# Mutating a minibinder against an HMA domain

The target, an HMA domain-containing protein, presents a site where acidic side chains lie beside loops containing glycine and cysteine. A binder must accommodate negative charge and exposed backbone, both normally solvated by water, while packing against residues with little side chain to grip. All structures and binding effects described here are computed, not measured.

Target sequence: MKTVTLNIEGMTCGGCVNSVTRILEAVEGVEKAHVDLASGRAVINIAEGKTDTAQLIEAIENAGFDASLPA

Starting minibinder, 89 residues: SMIFRFKLTVAQAKVQVFNNLYLRFKYGDSADGQLMRDIKVAIEEANNALKAALEAAGPEDRQDVEFLIHIYKSREERSEARMKAKLAQ

Backbone model:
Amino acid sequence: MKTVTLNIEGMTCGGCVNSVTRILEAVEGVEKAHVDLASGRAVINIAEGKTDTAQLIEAIENAGFDASLPA
Amino acid sequence: SMIFRFKLTVAQAKVQVFNNLYLRFKYGDSADGQLMRDIKVAIEEANNALKAALEAAGPEDRQDVEFLIHIYKSREERSEARMKAKLAQ
């Protein structure tokens, strides 16, 4: 089990948080996603070997948000 | 309605064209002036299609269209800022 933290731009309301959470949870290998509106961050628990950081970023960006690794 | 669903499908397609061009700009060689012009065209087409979908939406669908517009406009604004920053370099 590995934890990935991402910065997400474009989340401006609770509906955006729900959308990002659903997107992340739909990725195979994601066990849990916690998305925080105030910080603009997602903390995602993933099964190593089933997914990785790049797939998480791709899913978020295809939905119209911008994602990056924290500083 | 069938008219709303058609207009929503067109709007979603236009937004996706914008997203694809923006991501090419974000991750690719951003000095390409043709790409910036293509992004501007895609923005205009997405704006028009979203307006048409919103106008065709009944009360039960309006919130979904407004949410799509919200996500799109947030990224459109970020794309404008990114293009300005690149031109200033």

The binder initially meets the target through Tyr22, Leu23, Lys26 and Tyr27 on helix 1, and Phe67, His70, Ile71, Arg75 and Arg78 on helix 3.

## 1. Isoleucine 71 to leucine, arginine 75 to glutamate

Binder Ile71 rests against target Gly64 and Phe65. Binder Arg75 hydrogen-bonds to the target backbone at Glu61, Gly64 and Phe65 and forms a salt bridge with Asp66. Benchmarked against the starting design, the variant ranks far lower for predicted binding. No reliable binding pose emerges. Glutamate probably repels target Asp66 and cannot donate arginine's hydrogen bonds, though the leucine may also contribute.

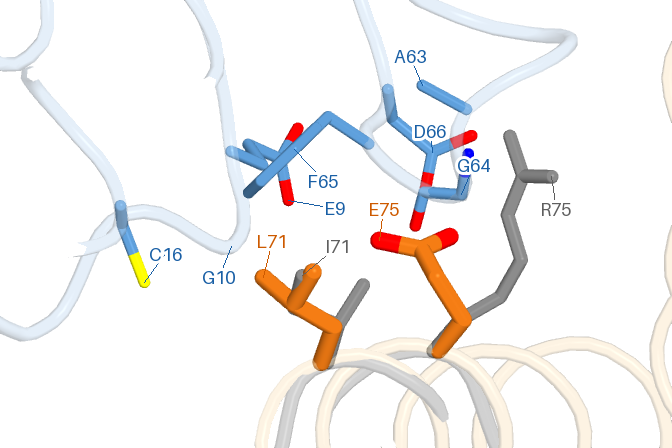
Arginine 75 to glutamate and isoleucine 71 to leucine are overlaid on the earlier pose, with old side chains gray, new ones orange and target residues, including Gly64, Phe65 and Asp66, blue. These views use one predicted model apiece and draw its polar contacts as dashes; a bond that most other predictions lack is treated as absent in the text.

## 2. Asparagine 19 to isoleucine

Binder Asn19, on helix 1, only grazes target Asn62 and Gly64. The predicted binding call is greatly weakened relative to the running best. The binder cannot be placed with confidence. A branched, nonpolar side chain may fit poorly so near the target's polar backbone.

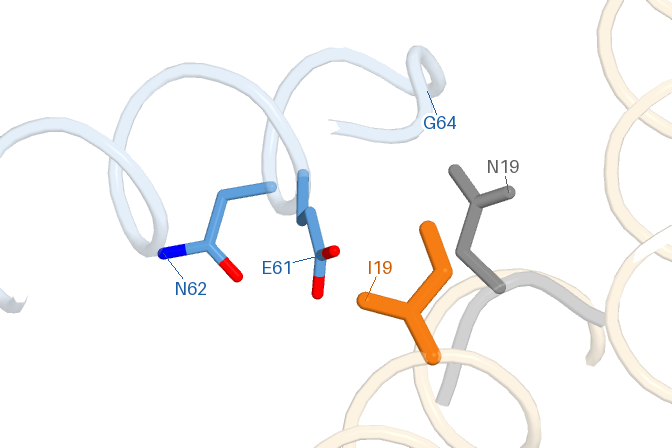
Asparagine 19 to isoleucine is shown with target Glu61, Asn62 and Gly64.

## 3. Leucine 23 to proline, arginine 75 to methionine

Binder Leu23 lies against target Glu61, while Arg75 engages the target's backbone and Asp66. When both mutations enter the running best, predicted binding declines sharply. The pose is uncertain. Proline probably distorts helix 1, and methionine lacks arginine's charge and hydrogen-bond donors, but these effects cannot be separated.

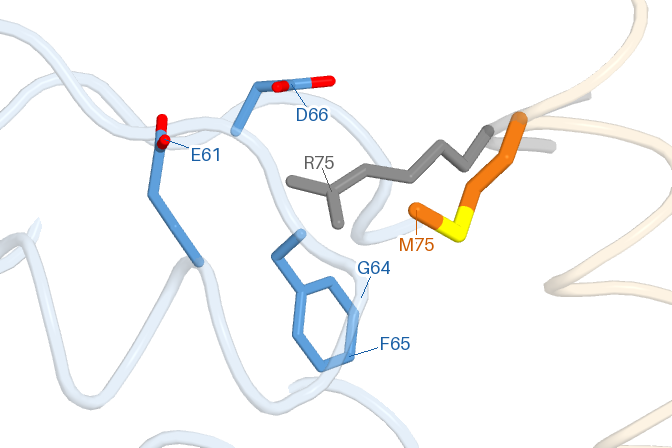
Arginine 75 to methionine is overlaid on the earlier pose beside target Glu61, Gly64, Phe65 and Asp66.

## 4. Isoleucine 71 to methionine, arginine 75 to methionine

Both original binder residues contact the target loop at Gly64 and Phe65. Against the running best, the double methionine variant ranks far lower for predicted binding. It has no dependable pose. Loss of Arg75 is a plausible cause shared with steps 1 and 3, although none of these steps isolates it.

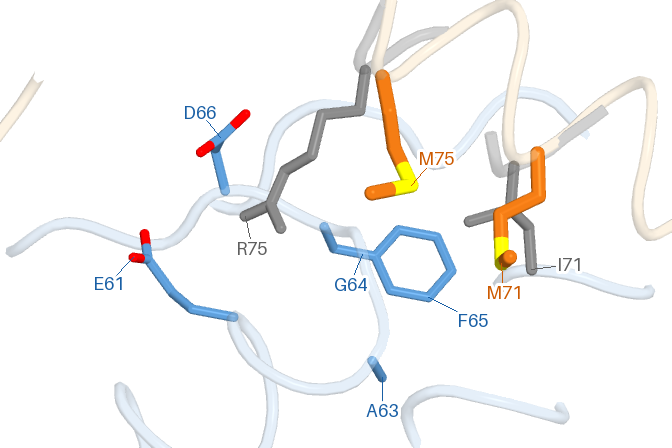
Arginine 75 to methionine and isoleucine 71 to methionine are overlaid on the earlier pose near target Gly64, Phe65 and Asp66.

## 5. Asparagine 19 to histidine

Binder Asn19, lightly touching target Asn62 and Gly64, gives way to a polar ring. The computed binding call is much weaker than for the running best. No clear pose results. Because histidine and isoleucine both fare badly, size or shape may matter here more than polarity alone.

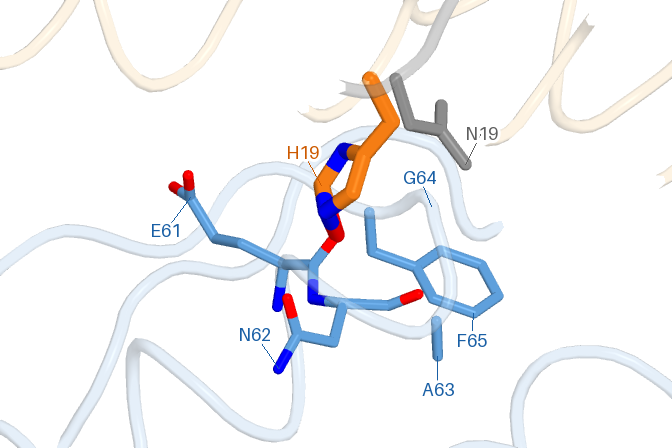
Asparagine 19 to histidine is shown with target residues Glu61 through Phe65.

## 6. Phenylalanine 4 to tyrosine, phenylalanine 67 to aspartate

Binder Phe4, on helix 1, has no persistent target contact, whereas Phe67 covers target Gly15, Cys16 and Ser19. When the pair is introduced, predicted binding improves, and both mutations are carried forward.

Binder Tyr4 also lacks steady contact, and Asp67 brushes target Cys13 and Gly15. Binder Ile71 gains packing against target Cys16, while hydrogen bonds from binder His70 to target Thr12 and from binder Arg78 to the target Gly64 backbone disappear. A smaller residue at 67 may let helix 3 settle against the cysteine region, but neither mutation can be credited alone.

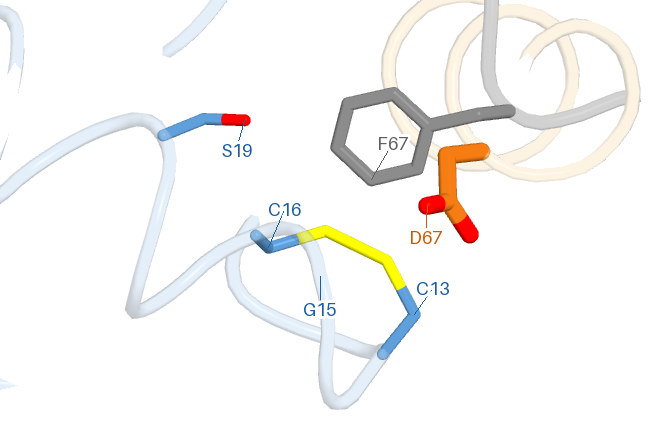
Phenylalanine 67 to aspartate is shown with target Cys13, Gly15, Cys16 and Ser19.

## 7. Glycine 28 to serine, isoleucine 43 to alanine

Neither Gly28, in a binder loop, nor Ile43, on helix 2, consistently touches the target. Benchmarked against the running best, the variant ranks higher for predicted binding and replaces it. The new residues make no steady contacts either, but binder Arg78 regains its hydrogen bond to the target Gly64 backbone. One or both mutations may act by subtly adjusting the binder's fold.

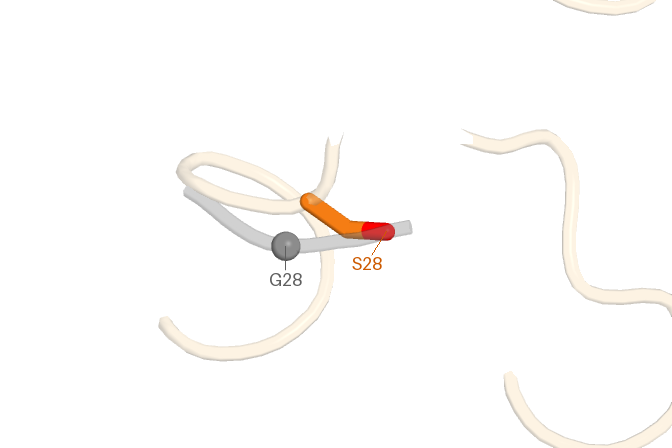
Glycine 28 to serine is shown, with no target residue near enough to draw.

## 8. Asparagine 19 to isoleucine

In the updated binder, Asn19 still skims target Asn62 and Gly64. The predicted binding call for isoleucine is greatly weakened relative to the running best. The pose is again unresolved, suggesting that the mutations adopted elsewhere do not relieve the mismatch.

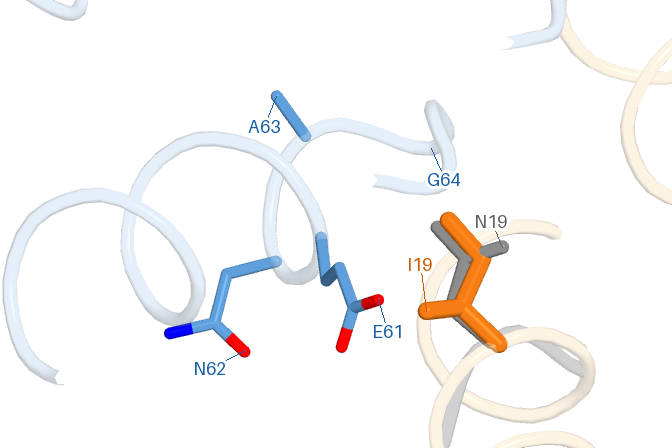
Asparagine 19 to isoleucine is overlaid on the earlier pose beside target residues Glu61 through Gly64.

## 9. Arginine 75 to phenylalanine

Binder Arg75 retains its bonds to the target backbone and Asp66. When phenylalanine alone is introduced, predicted binding falls steeply. No trustworthy pose remains. This step isolates position 75, and the likely explanation is that an aromatic ring supplies bulk without the guanidinium group's charge or hydrogen bonding.

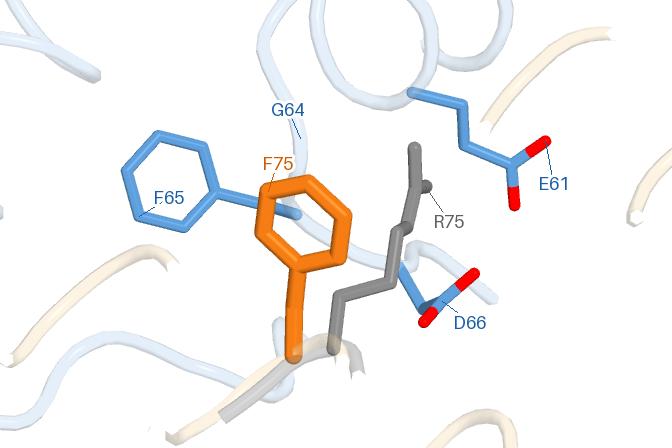
Arginine 75 to phenylalanine is overlaid on the earlier pose beside target Glu61, Gly64, Phe65 and Asp66.

## 10. Asparagine 19 to isoleucine, histidine 70 to alanine

Binder Asn19 makes marginal contact with target Asn62 and Gly64, as does binder His70 with target Thr12 and Cys13. Compared with the running best, the variant ranks far lower for predicted binding. Its placement is uncertain. Ile19 is damaging on its own, so the result says little about the alanine.

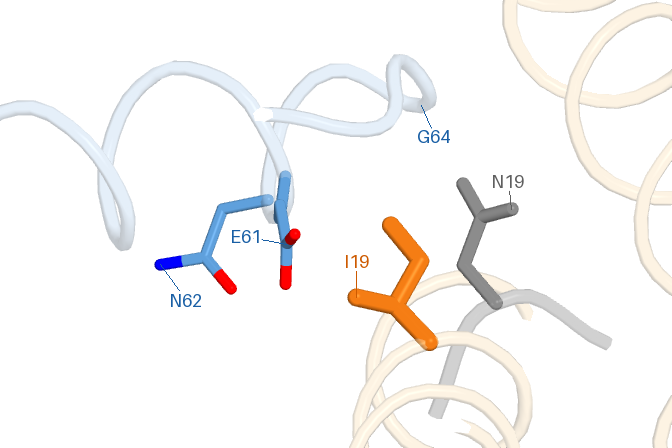
Asparagine 19 to isoleucine appears beside target Glu61, Asn62 and Gly64.

## 11. Glutamate 76 to lysine

Binder Glu76 follows Arg75 on helix 3 but makes no sustained target contact. The computed binding call is far weaker than for the running best. Lys76 makes no sustained contact either, so the contacts do not explain the loss. The charge reversal might disturb interactions within the binder.

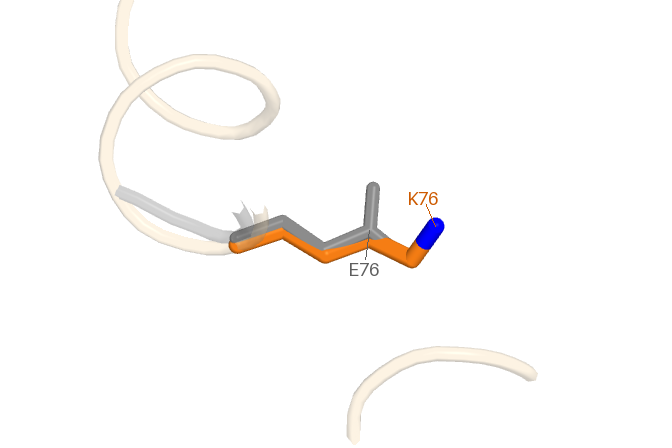
Glutamate 76 to lysine is shown, with no target residue within drawing range.

## 12. Asparagine 19 to isoleucine, glutamate 80 to phenylalanine

Binder Asn19 just reaches target Asn62 and Gly64, while Glu80 on helix 3 has no regular target partner. With both mutations in the running best, predicted binding declines severely. No convincing pose is found. Ile19 could account for this, leaving the effect of Phe80 unknown.

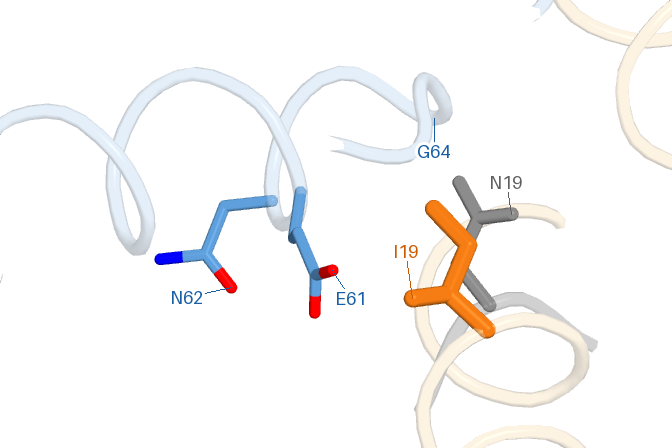
Asparagine 19 to isoleucine is drawn with target Glu61, Asn62 and Gly64.

## 13. Leucine 23 to histidine, aspartate 67 to glutamate

Binder Leu23 packs against target Glu61, and binder Asp67 lightly meets target Cys13 and Gly15. Benchmarked against the running best, the variant ranks far lower for predicted binding. New contacts cannot be assigned reliably. Histidine may spoil leucine's packing, or the longer glutamate may crowd the cysteine region.

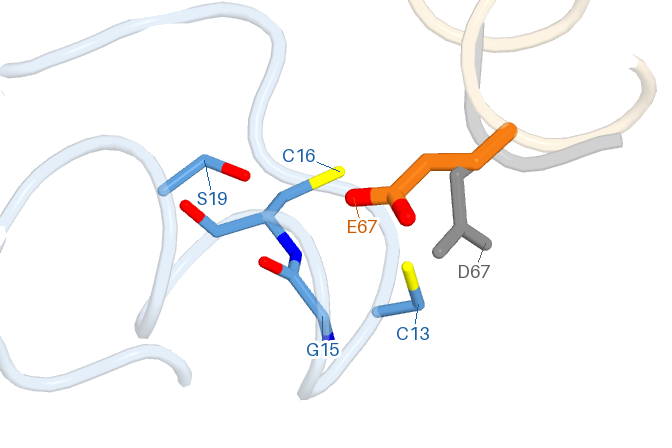
Aspartate 67 to glutamate is shown with target Cys13, Gly15, Cys16 and Ser19.

## 14. Histidine 70 to alanine

Binder His70 grazes target Thr12 and Cys13, having lost its hydrogen bond in step 6. The predicted binding call is improved relative to the running best, and the mutation is kept. Ala70 touches the same residues just as lightly, while binder Ile71 gains packing against target Cys13. Removing the ring probably lets this loop approach more closely. The result also points to Ile19 as the liability in step 10.

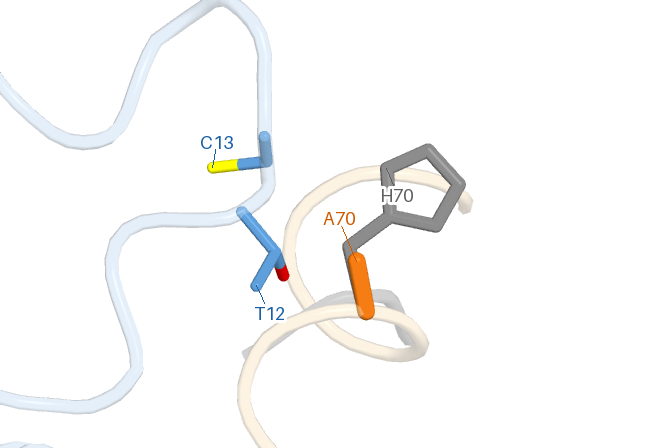
Histidine 70 to alanine is shown with target Thr12 and Cys13.

## 15. Asparagine 19 to isoleucine, tyrosine 22 to glycine

Binder Asn19 now brushes target Asn62, Ala63 and Gly64, while binder Tyr22 rests on and hydrogen-bonds to target Asp66. When the pair enters the running best, predicted binding drops sharply. The pose is poorly defined. Glycine removes the tyrosine side chain and may loosen helix 1, but its cost cannot be separated from that of Ile19.

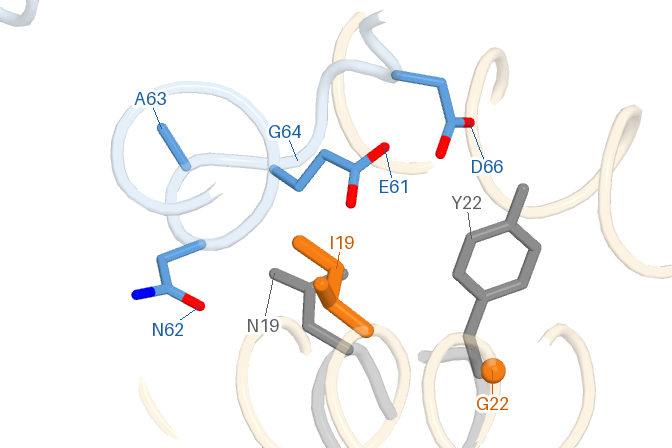
Asparagine 19 to isoleucine and tyrosine 22 to glycine are overlaid on the earlier pose near target Asn62, Gly64 and Asp66.

## 16. Asparagine 19 to isoleucine, arginine 75 to phenylalanine

Both original binder residues face the target segment around Gly64, Asn19 loosely and Arg75 through hydrogen bonds and a salt bridge. Against the running best, the variant ranks far lower for predicted binding. It adopts a different pose, with Ile19 against target Leu69 and Phe75 against target Ala54 and Ile57. These hydrophobic contacts apparently do not compensate for the original polar network.

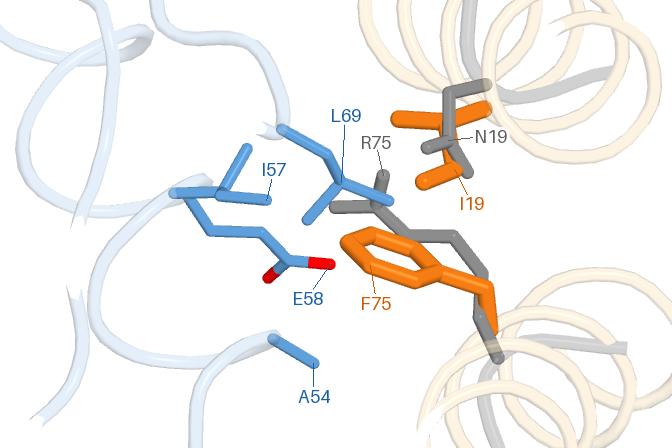
Arginine 75 to phenylalanine and asparagine 19 to isoleucine are shown with target Ala54, Ile57, Glu58 and Leu69, with the old binder overlaid on the new pose.

## What the predictions favor

The best design comes from step 14 and ranks far above the start for predicted binding. It carries Tyr4, Ser28, Ala43, Asp67 and Ala70, and its interface is modelled with confidence.

Final sequence: SMIYRFKLTVAQAKVQVFNNLYLRFKYSDSADGQLMRDIKVAAEEANNALKAALEAAGPEDRQDVEDLIAIYKSREERSEARMKAKLAQ

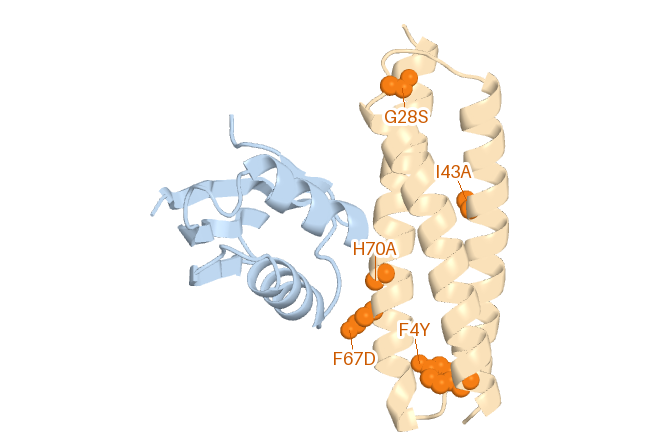
The final complex shows the target in pale blue and the binder in pale orange, with side chains that differ from the start as orange spheres.

The predictions favor positive charge and hydrogen-bond donors facing the target from Glu61 to Asp66. Binder Arg75 and Arg78 each engage target backbone and Asp66, with Arg78 also lying against target Glu9. Binder Lys26 bridges target Glu61 and Asp66. Binder Tyr22 and Tyr27 hydrogen-bond to Asp66 and Glu61, respectively, and Leu23 adds nonpolar packing.

Near the target's cysteines, the favored binder has alanine at 70 and aspartate at 67, the latter introduced only alongside Tyr4. Hydrophobic Ile71 then spans target Cys13, Cys16, Gly64 and Phe65.

The predictions disfavor replacing binder Arg75 with a nonpolar or acidic residue, changing Asn19 to isoleucine or histidine, and turning Glu76 into lysine. The last two positions show that a residue with little or no target contact is not necessarily free to change.